Engineer: The target is a lipocalin-like domain-containing protein from a Chitinophagaceae bacterium.

Target sequence: MKQKIVFVLITITISTFCYSQCDKKIVLAATGVEVLDDNNDVKIKDTERVTTINYDSKVIEVITENNTRHGTIDSIYCNWKIPFKEGKTFIRGKLSFENGDQWVIKLTINGKDGKLTLLADMEHPDANKMLFVLNKFEESK

Starting minibinder: MKKRRKLTKEEEERLLKALIAEMKRRGESEKEIRRAERYVKAGDYAMYLKAYGVDLEEALRAAQ

Predicted complex (target, then binder):
């Protein structure tokens, strides 16, 4: 045994998992939302709130029944084993509101076990996380 | 299914008064009340009204 081997195995597998989703125009949609409290428990469940989000690598548009909000994307990361079905997208950006407010947002799209979800997390103490079960997630061209 | 209308600032204040009263009646914390205010001011009032059983037209009328 002794001083024979000090081996650091670093295997960098450069997988060109196609990042095509991060450079495409995407639409996602949900019919419903869960508003989470600080313990990540569901505080409000609304099964009728319709949400549509359109984005590409630079801009994002969030459409709800009462308003449409526009924003910019600061960073976007995609890691999908099966495009649009299994993997994860992380988006950090800013949304602008009609009243002049601008909110920093983090969006996590997760696909696993045949379920697609979006977690919307605003970096503000007076904002709840919102969880959506998606019924649409696809390239919009 | 339908688009909720935008509220005037006066209507928003009346709605918030009714919503906050109901939230306080249910023992909601000041933190949760501030969160509700933020969502209502951002235009996301419908889910709060539904969750707390607040009728929009009744709330606007009662504040006359």
């Amino acid at each position: 045994m002794k001083q024979k081997i000090v081996f650091v195995l670093i295997t960098i597998t450069i997988s060109t998992f196609c990042y095509s989703q991060c450079d495409k125009k995407i639409v996602l949609a949900a019919t419903g939302v869960e508003v989470l409290d600080d313990n990540n428990d569901v505080k409000i469940k609304d099964t009728e709130r319709v949400t549509t989000i359109n984005y590409d690598s630079k801009v994002i548009e969030v459409i709800t029944e009462n308003n449409t909000r526009h924003g910019t994307i600061d960073s976007i990361y995609c890691n999908w084993k099966i495009p649009f079905k299994e993997g994860k997208t992380f988006i950090r950006g800013k949304l602008s509101f009609e009243n002049g407010d601008q909110w920093v947002i983090k969006l996590t799209i997760n696909g696993k076990d045949g379920k697609l979800t979006l977690l919307a997390d605003m970096e503000h103490p007076d904002a709840n996380k919102m969880l959506f079960v998606l019924n649409k997630f696809e390239e919009s061209k | 299914m339908k688009k909720r209308r935008k509220l005037t600032k006066e209507e928003e204040e009346r709605l918030l008064k009714a919503l906050i009263a109901e939230m306080k009646r249910r023992g909601e914390s000041e933190k949760e009340i501030r969160r509700a205010e933020r969502y209502v001011k951002a235009g996301d009032y419908a889910m709060y009204l539904k969750a707390y059983g607040v009728d929009l037209e009744e709330a606007l009328r009662a504040a006359q």

Analyst: The structures and binding effects discussed here, however plausible, are predictions rather than measurements.

Engineer: What happens with asparagine in place of the binder's Arg35 and lysine in place of its Arg61?

Analyst: The candidate ranks better and becomes the parent. In helix 2, Arg35 formed a salt bridge with target Asp38; asparagine gives that up but hydrogen-bonds to target Asn128, including its backbone. Position 61, in helix 4, makes no lasting contact either way. Asn35 seems the likelier contributor, but the two mutations aren't separated.

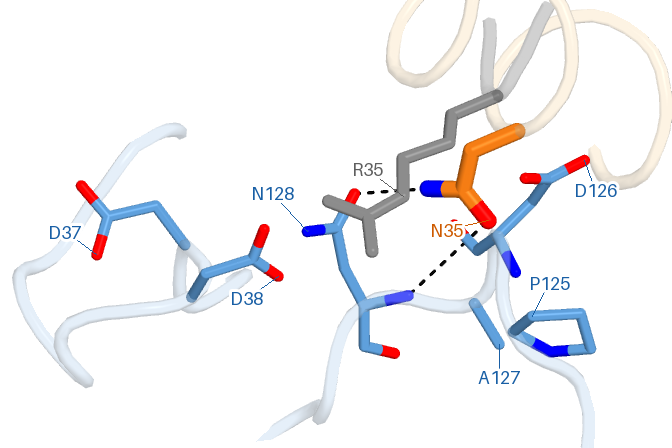
Asparagine (orange) in place of Arg35 (gray), with target residues including Asp38, Asp126 and Asn128 in blue. Each close-up shows one of several predicted models, with close polar atoms joined by dashes; the text goes by what most predictions agree on, which may be fewer bonds.

Engineer: And lysine in place of Glu28?

Analyst: Predicted affinity is far lower. This loop glutamate pairs with target Lys43, so lysine would bring two positive charges together. The candidate has no reliable bound model, leaving repulsion an inference.

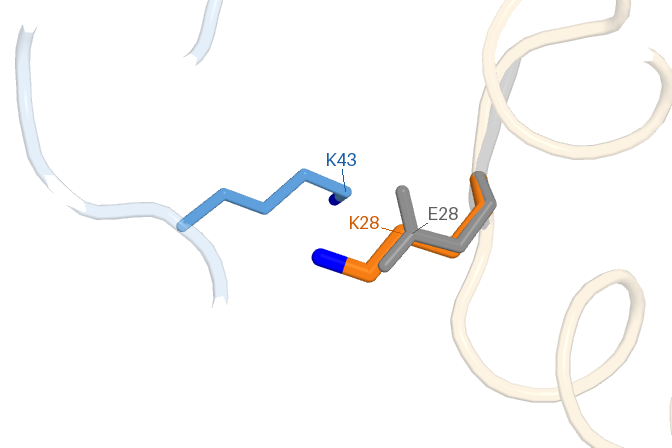
Lysine in place of Glu28, overlaid on the parent's pose near target Lys43.

Engineer: How about methionine in place of Tyr45, in helix 3?

Analyst: It ranks worse. Tyrosine only grazes target Asn66, and methionine makes no stable contact. The binder's Lys6 also loses target Glu98, and its Met47 loses target Met130, so the ring may help position other parts of the binder.

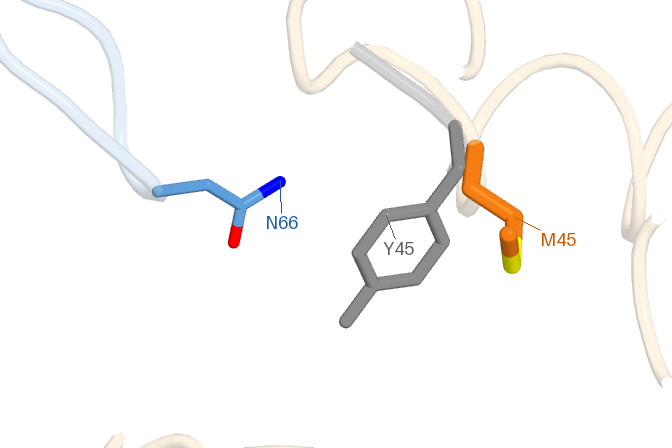
Methionine in place of Tyr45, near target Asn66.

Engineer: What does glutamine in place of Glu28 do?

Analyst: It is computed to be highly unfavorable, and the binder's placement becomes uncertain. Glutamine is similar in size but cannot form the salt bridge to target Lys43, suggesting that the negative charge itself matters.

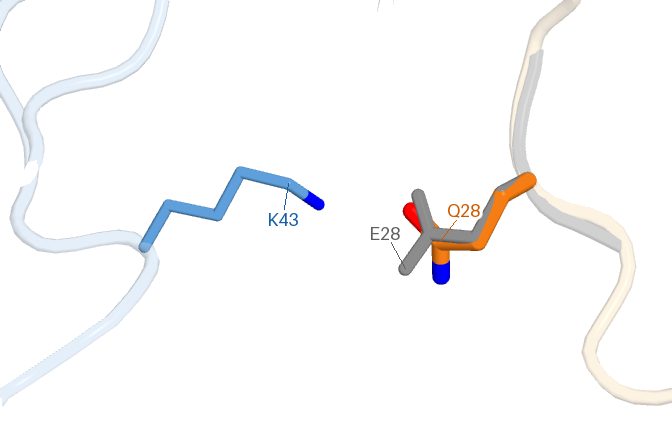
Glutamine in place of Glu28, overlaid on the parent's pose near target Lys43.

Engineer: And arginine in place of Lys50, in helix 3?

Analyst: Predicted affinity is much higher, and this becomes the parent. Lysine paired with target Asp46 and Glu48. Arginine bridges Asp46 and Glu65 while resting against Glu48; its broad guanidinium group probably spans this acidic patch better. The gain comes despite losses elsewhere, including the binder's Ala42 backbone bond to target Arg69.

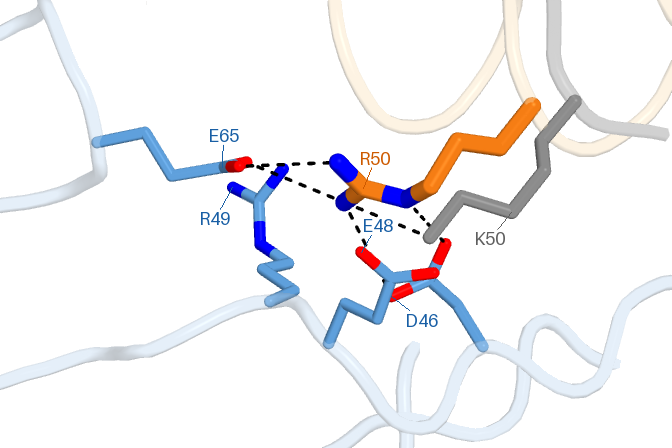
Arginine in place of Lys50, among target Asp46, Glu48, Arg49 and Glu65.

Engineer: What about tyrosine in place of Asn35?

Analyst: It ranks worse. In this parent, Asn35 simply lies against target Asp126. Tyrosine also reaches target Ala127 and Asn128, bonding to the latter's backbone. These added contacts don't explain the decline.

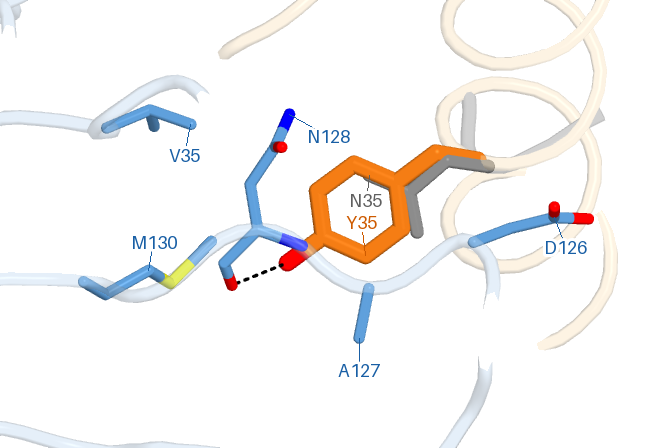
Tyrosine in place of Asn35, beside target Asp126, Ala127 and Asn128.

Engineer: Does isoleucine in place of Arg5 change anything?

Analyst: Predicted affinity is about the same, so the parent stays. This loop arginine has no regular partner on the target, and isoleucine only brushes target Asn66.

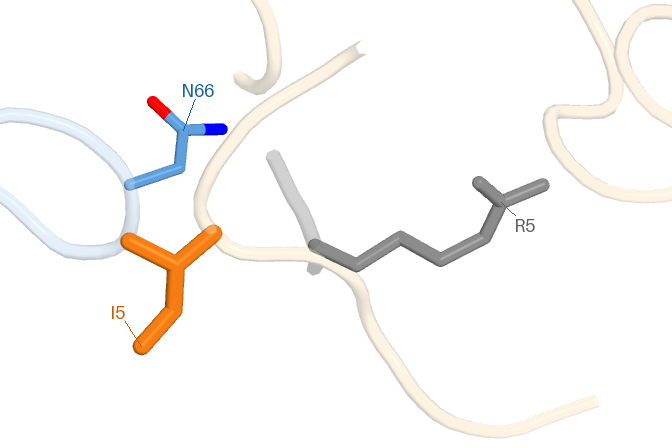
Isoleucine in place of Arg5, near target Asn66.

Engineer: How does glutamate in place of Lys31, in helix 2, fare?

Analyst: It ranks far worse. Lysine forms a salt bridge with target Asp38 and lies against target Asp126. Glutamate loses the bridge and puts a negative charge beside Asp126, where repulsion is likely.

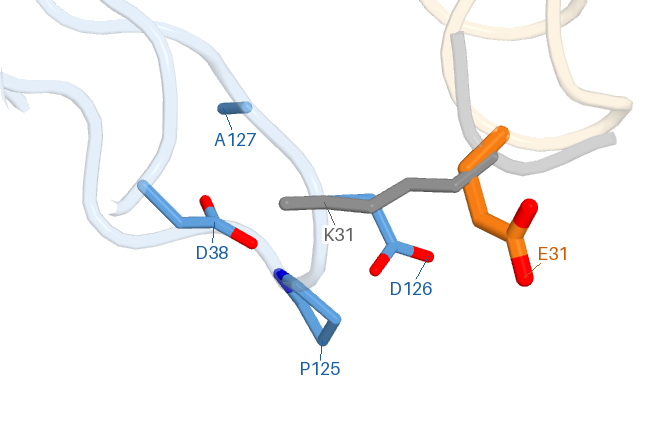
Glutamate in place of Lys31, near target Asp38 and Asp126.

Engineer: And histidine in place of Asn35?

Analyst: That mutation is computed to be strongly unfavorable. Histidine leaves target Asp126 for Ala127 and Asn128, bonding to the Asn128 backbone. Tyrosine kept Asp126 and still ranked worse, so a poor fit for rings may be the common cause.

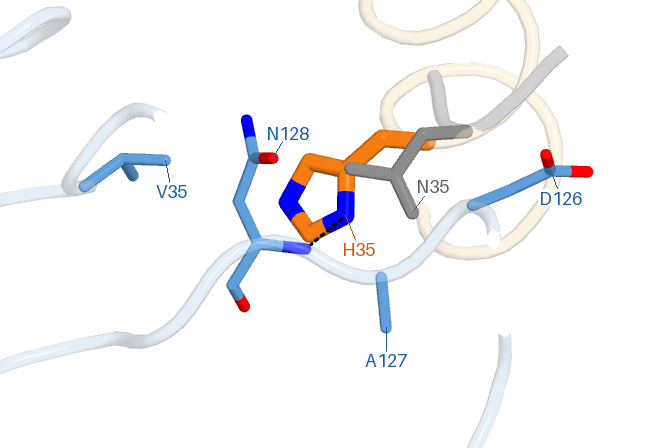
Histidine in place of Asn35, beside target Asp126, Ala127 and Asn128.

Engineer: What comes of methionine in place of Arg50?

Analyst: Predicted affinity is much lower, with no dependable bound arrangement. Methionine is long but neutral, so it presumably forfeits the salt bridges to target Asp46 and Glu65.

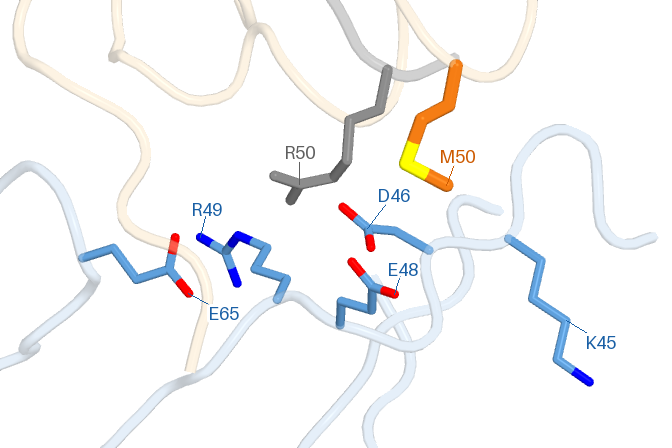
Methionine in place of Arg50, overlaid on the parent's pose near target Asp46, Glu48 and Glu65.

Engineer: What about tyrosine in place of Ala42, with leucine in place of Tyr45?

Analyst: The pair ranks far worse. In helix 2, Ala42 sits against target Phe97 and Trp103; tyrosine keeps both and adds hydrogen bonds to target Asp101 and Trp103. Leucine, however, loses Tyr45's contact with target Asn66, and the binder's Lys6 parts from target Glu98. Either mutation could be responsible.

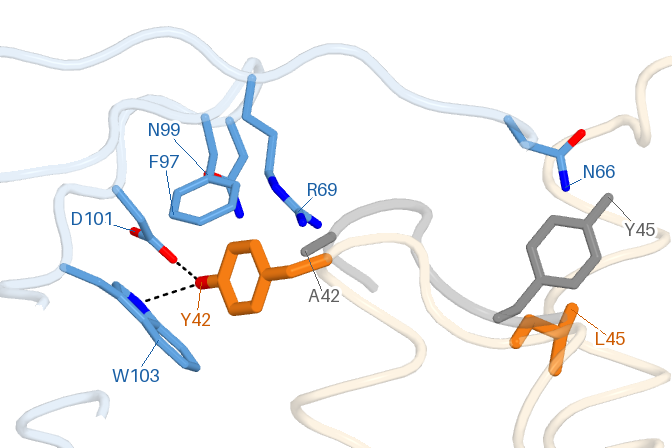
Tyrosine in place of Ala42 and leucine in place of Tyr45, near target Asn66, Phe97, Asp101 and Trp103.

Engineer: And arginine in place of Glu32, in helix 2?

Analyst: It is computed to be unfavorable. Both side chains lie against target Lys43, but arginine loses glutamate's hydrogen bond to target Asn128. A positive charge beside that lysine may add to the cost.

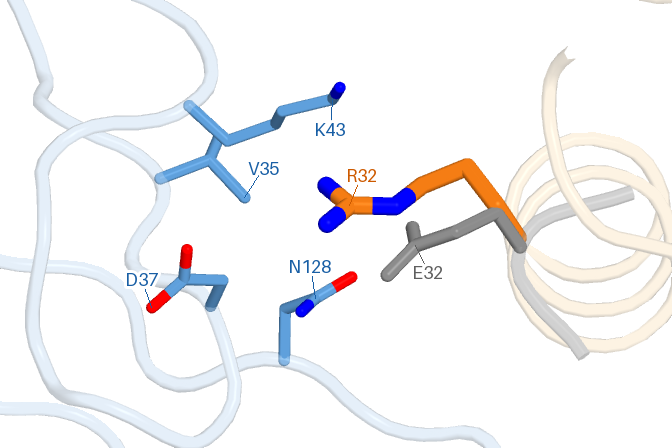
Arginine in place of Glu32, near target Lys43 and Asn128.

Engineer: How about glutamate in place of Arg5, plus tyrosine in place of Arg50?

Analyst: Predicted affinity is far lower, and the binder cannot be placed reliably. Arg5 had no lasting contact, whereas Arg50 bridged target Asp46 and Glu65. Losing those bridges is a plausible cause, though neither mutation is isolated.

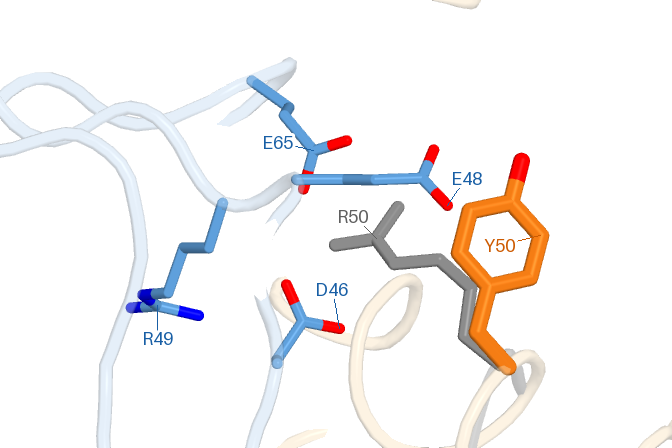
Tyrosine in place of Arg50, overlaid on the parent's pose near target Asp46, Glu48 and Glu65.

Engineer: And isoleucine in place of Glu28, with threonine in place of Arg50?

Analyst: This candidate ranks far worse and lacks a trustworthy bound model. The mutations remove the charges that paired with target Lys43, Asp46 and Glu65, and both may contribute.

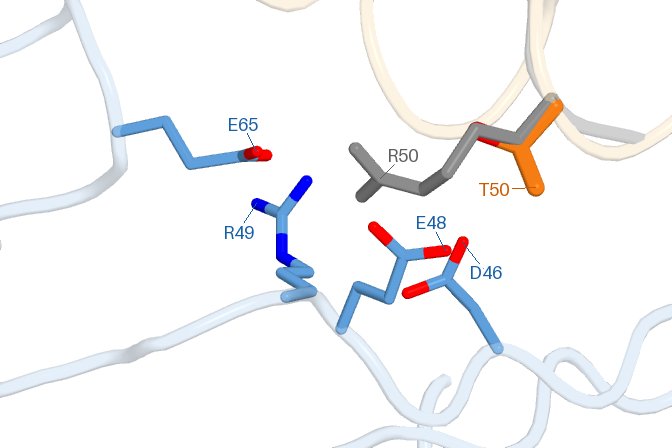
Threonine in place of Arg50, overlaid on the parent's pose near target Asp46, Glu48 and Glu65.

Engineer: What does phenylalanine in place of Tyr39, in helix 2, do?

Analyst: It is computed to be favorable and is carried forward. Either ring nestles against target Trp103 and Met130, and the binder's Lys31 now gains a hydrogen bond to target Asn128. Dropping the hydroxyl may suit this largely nonpolar spot, since burying an unpaired polar group is costly.

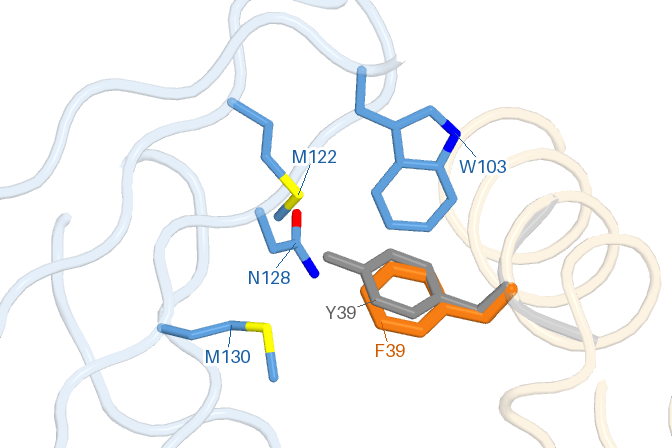
Phenylalanine in place of Tyr39, among target Trp103, Met122, Asn128 and Met130.

Engineer: What about glutamine in place of Glu32, with methionine in place of Tyr45?

Analyst: Predicted affinity is much lower. Glutamine stays against target Lys43 but loses the bond to target Asn128, while methionine gives up Tyr45's packing and backbone bond with target Asn66. The binder's Lys3 and Arg4 also lose hydrogen bonds to target Thr64 and Glu65. Each mutation's share is unclear, although methionine alone ranked worse in an earlier parent.

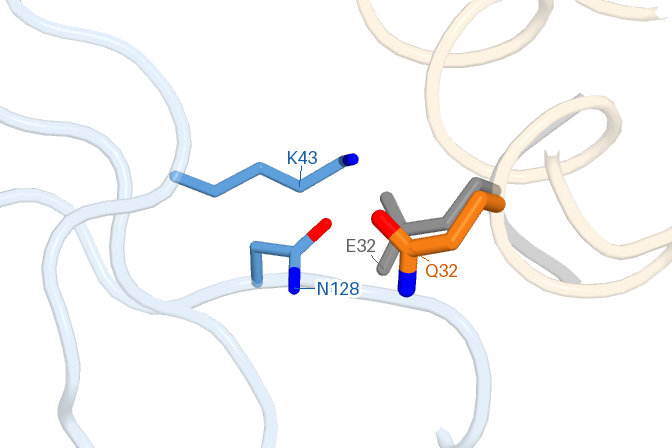
Glutamine in place of Glu32, near target Lys43 and Asn128.

Engineer: Which design ranks best overall?

Analyst: The one carrying Asn35, Phe39, Arg50 and Lys61. It ranks far better than the start, and its interface is predicted with confidence.

Final sequence: MKKRRKLTKEEEERLLKALIAEMKRRGESEKEIRNAERFVKAGDYAMYLRAYGVDLEEALKAAQ

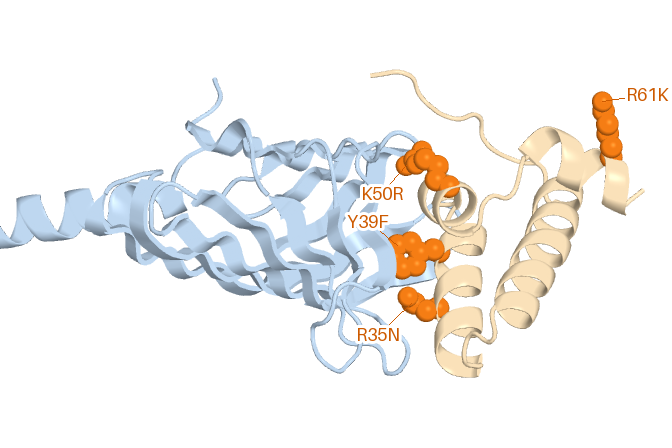
The final complex, with the target pale blue, the binder pale orange and side chains that differ from the start as orange spheres.

Engineer: So what does this target want from a binder?

Analyst: The predictions favor complementary charges: binder Glu28 against target Lys43, binder Lys31 against target Asp38, and arginine over lysine at binder position 50, facing target Asp46 and Glu65. They also favor the binder's nonpolar Phe39 ring against target Trp103 and Met130, its Tyr45 at target Asn66, its Glu32 bonding to target Asn128, and its small, polar Asn35 beside target Asp126.

They disfavor neutralizing binder positions 28 or 50, reversing the charge at 28, 31 or 32, putting tyrosine or histidine at 35, and trading the ring at 45 for methionine. Extra contacts alone do not ensure higher predicted affinity.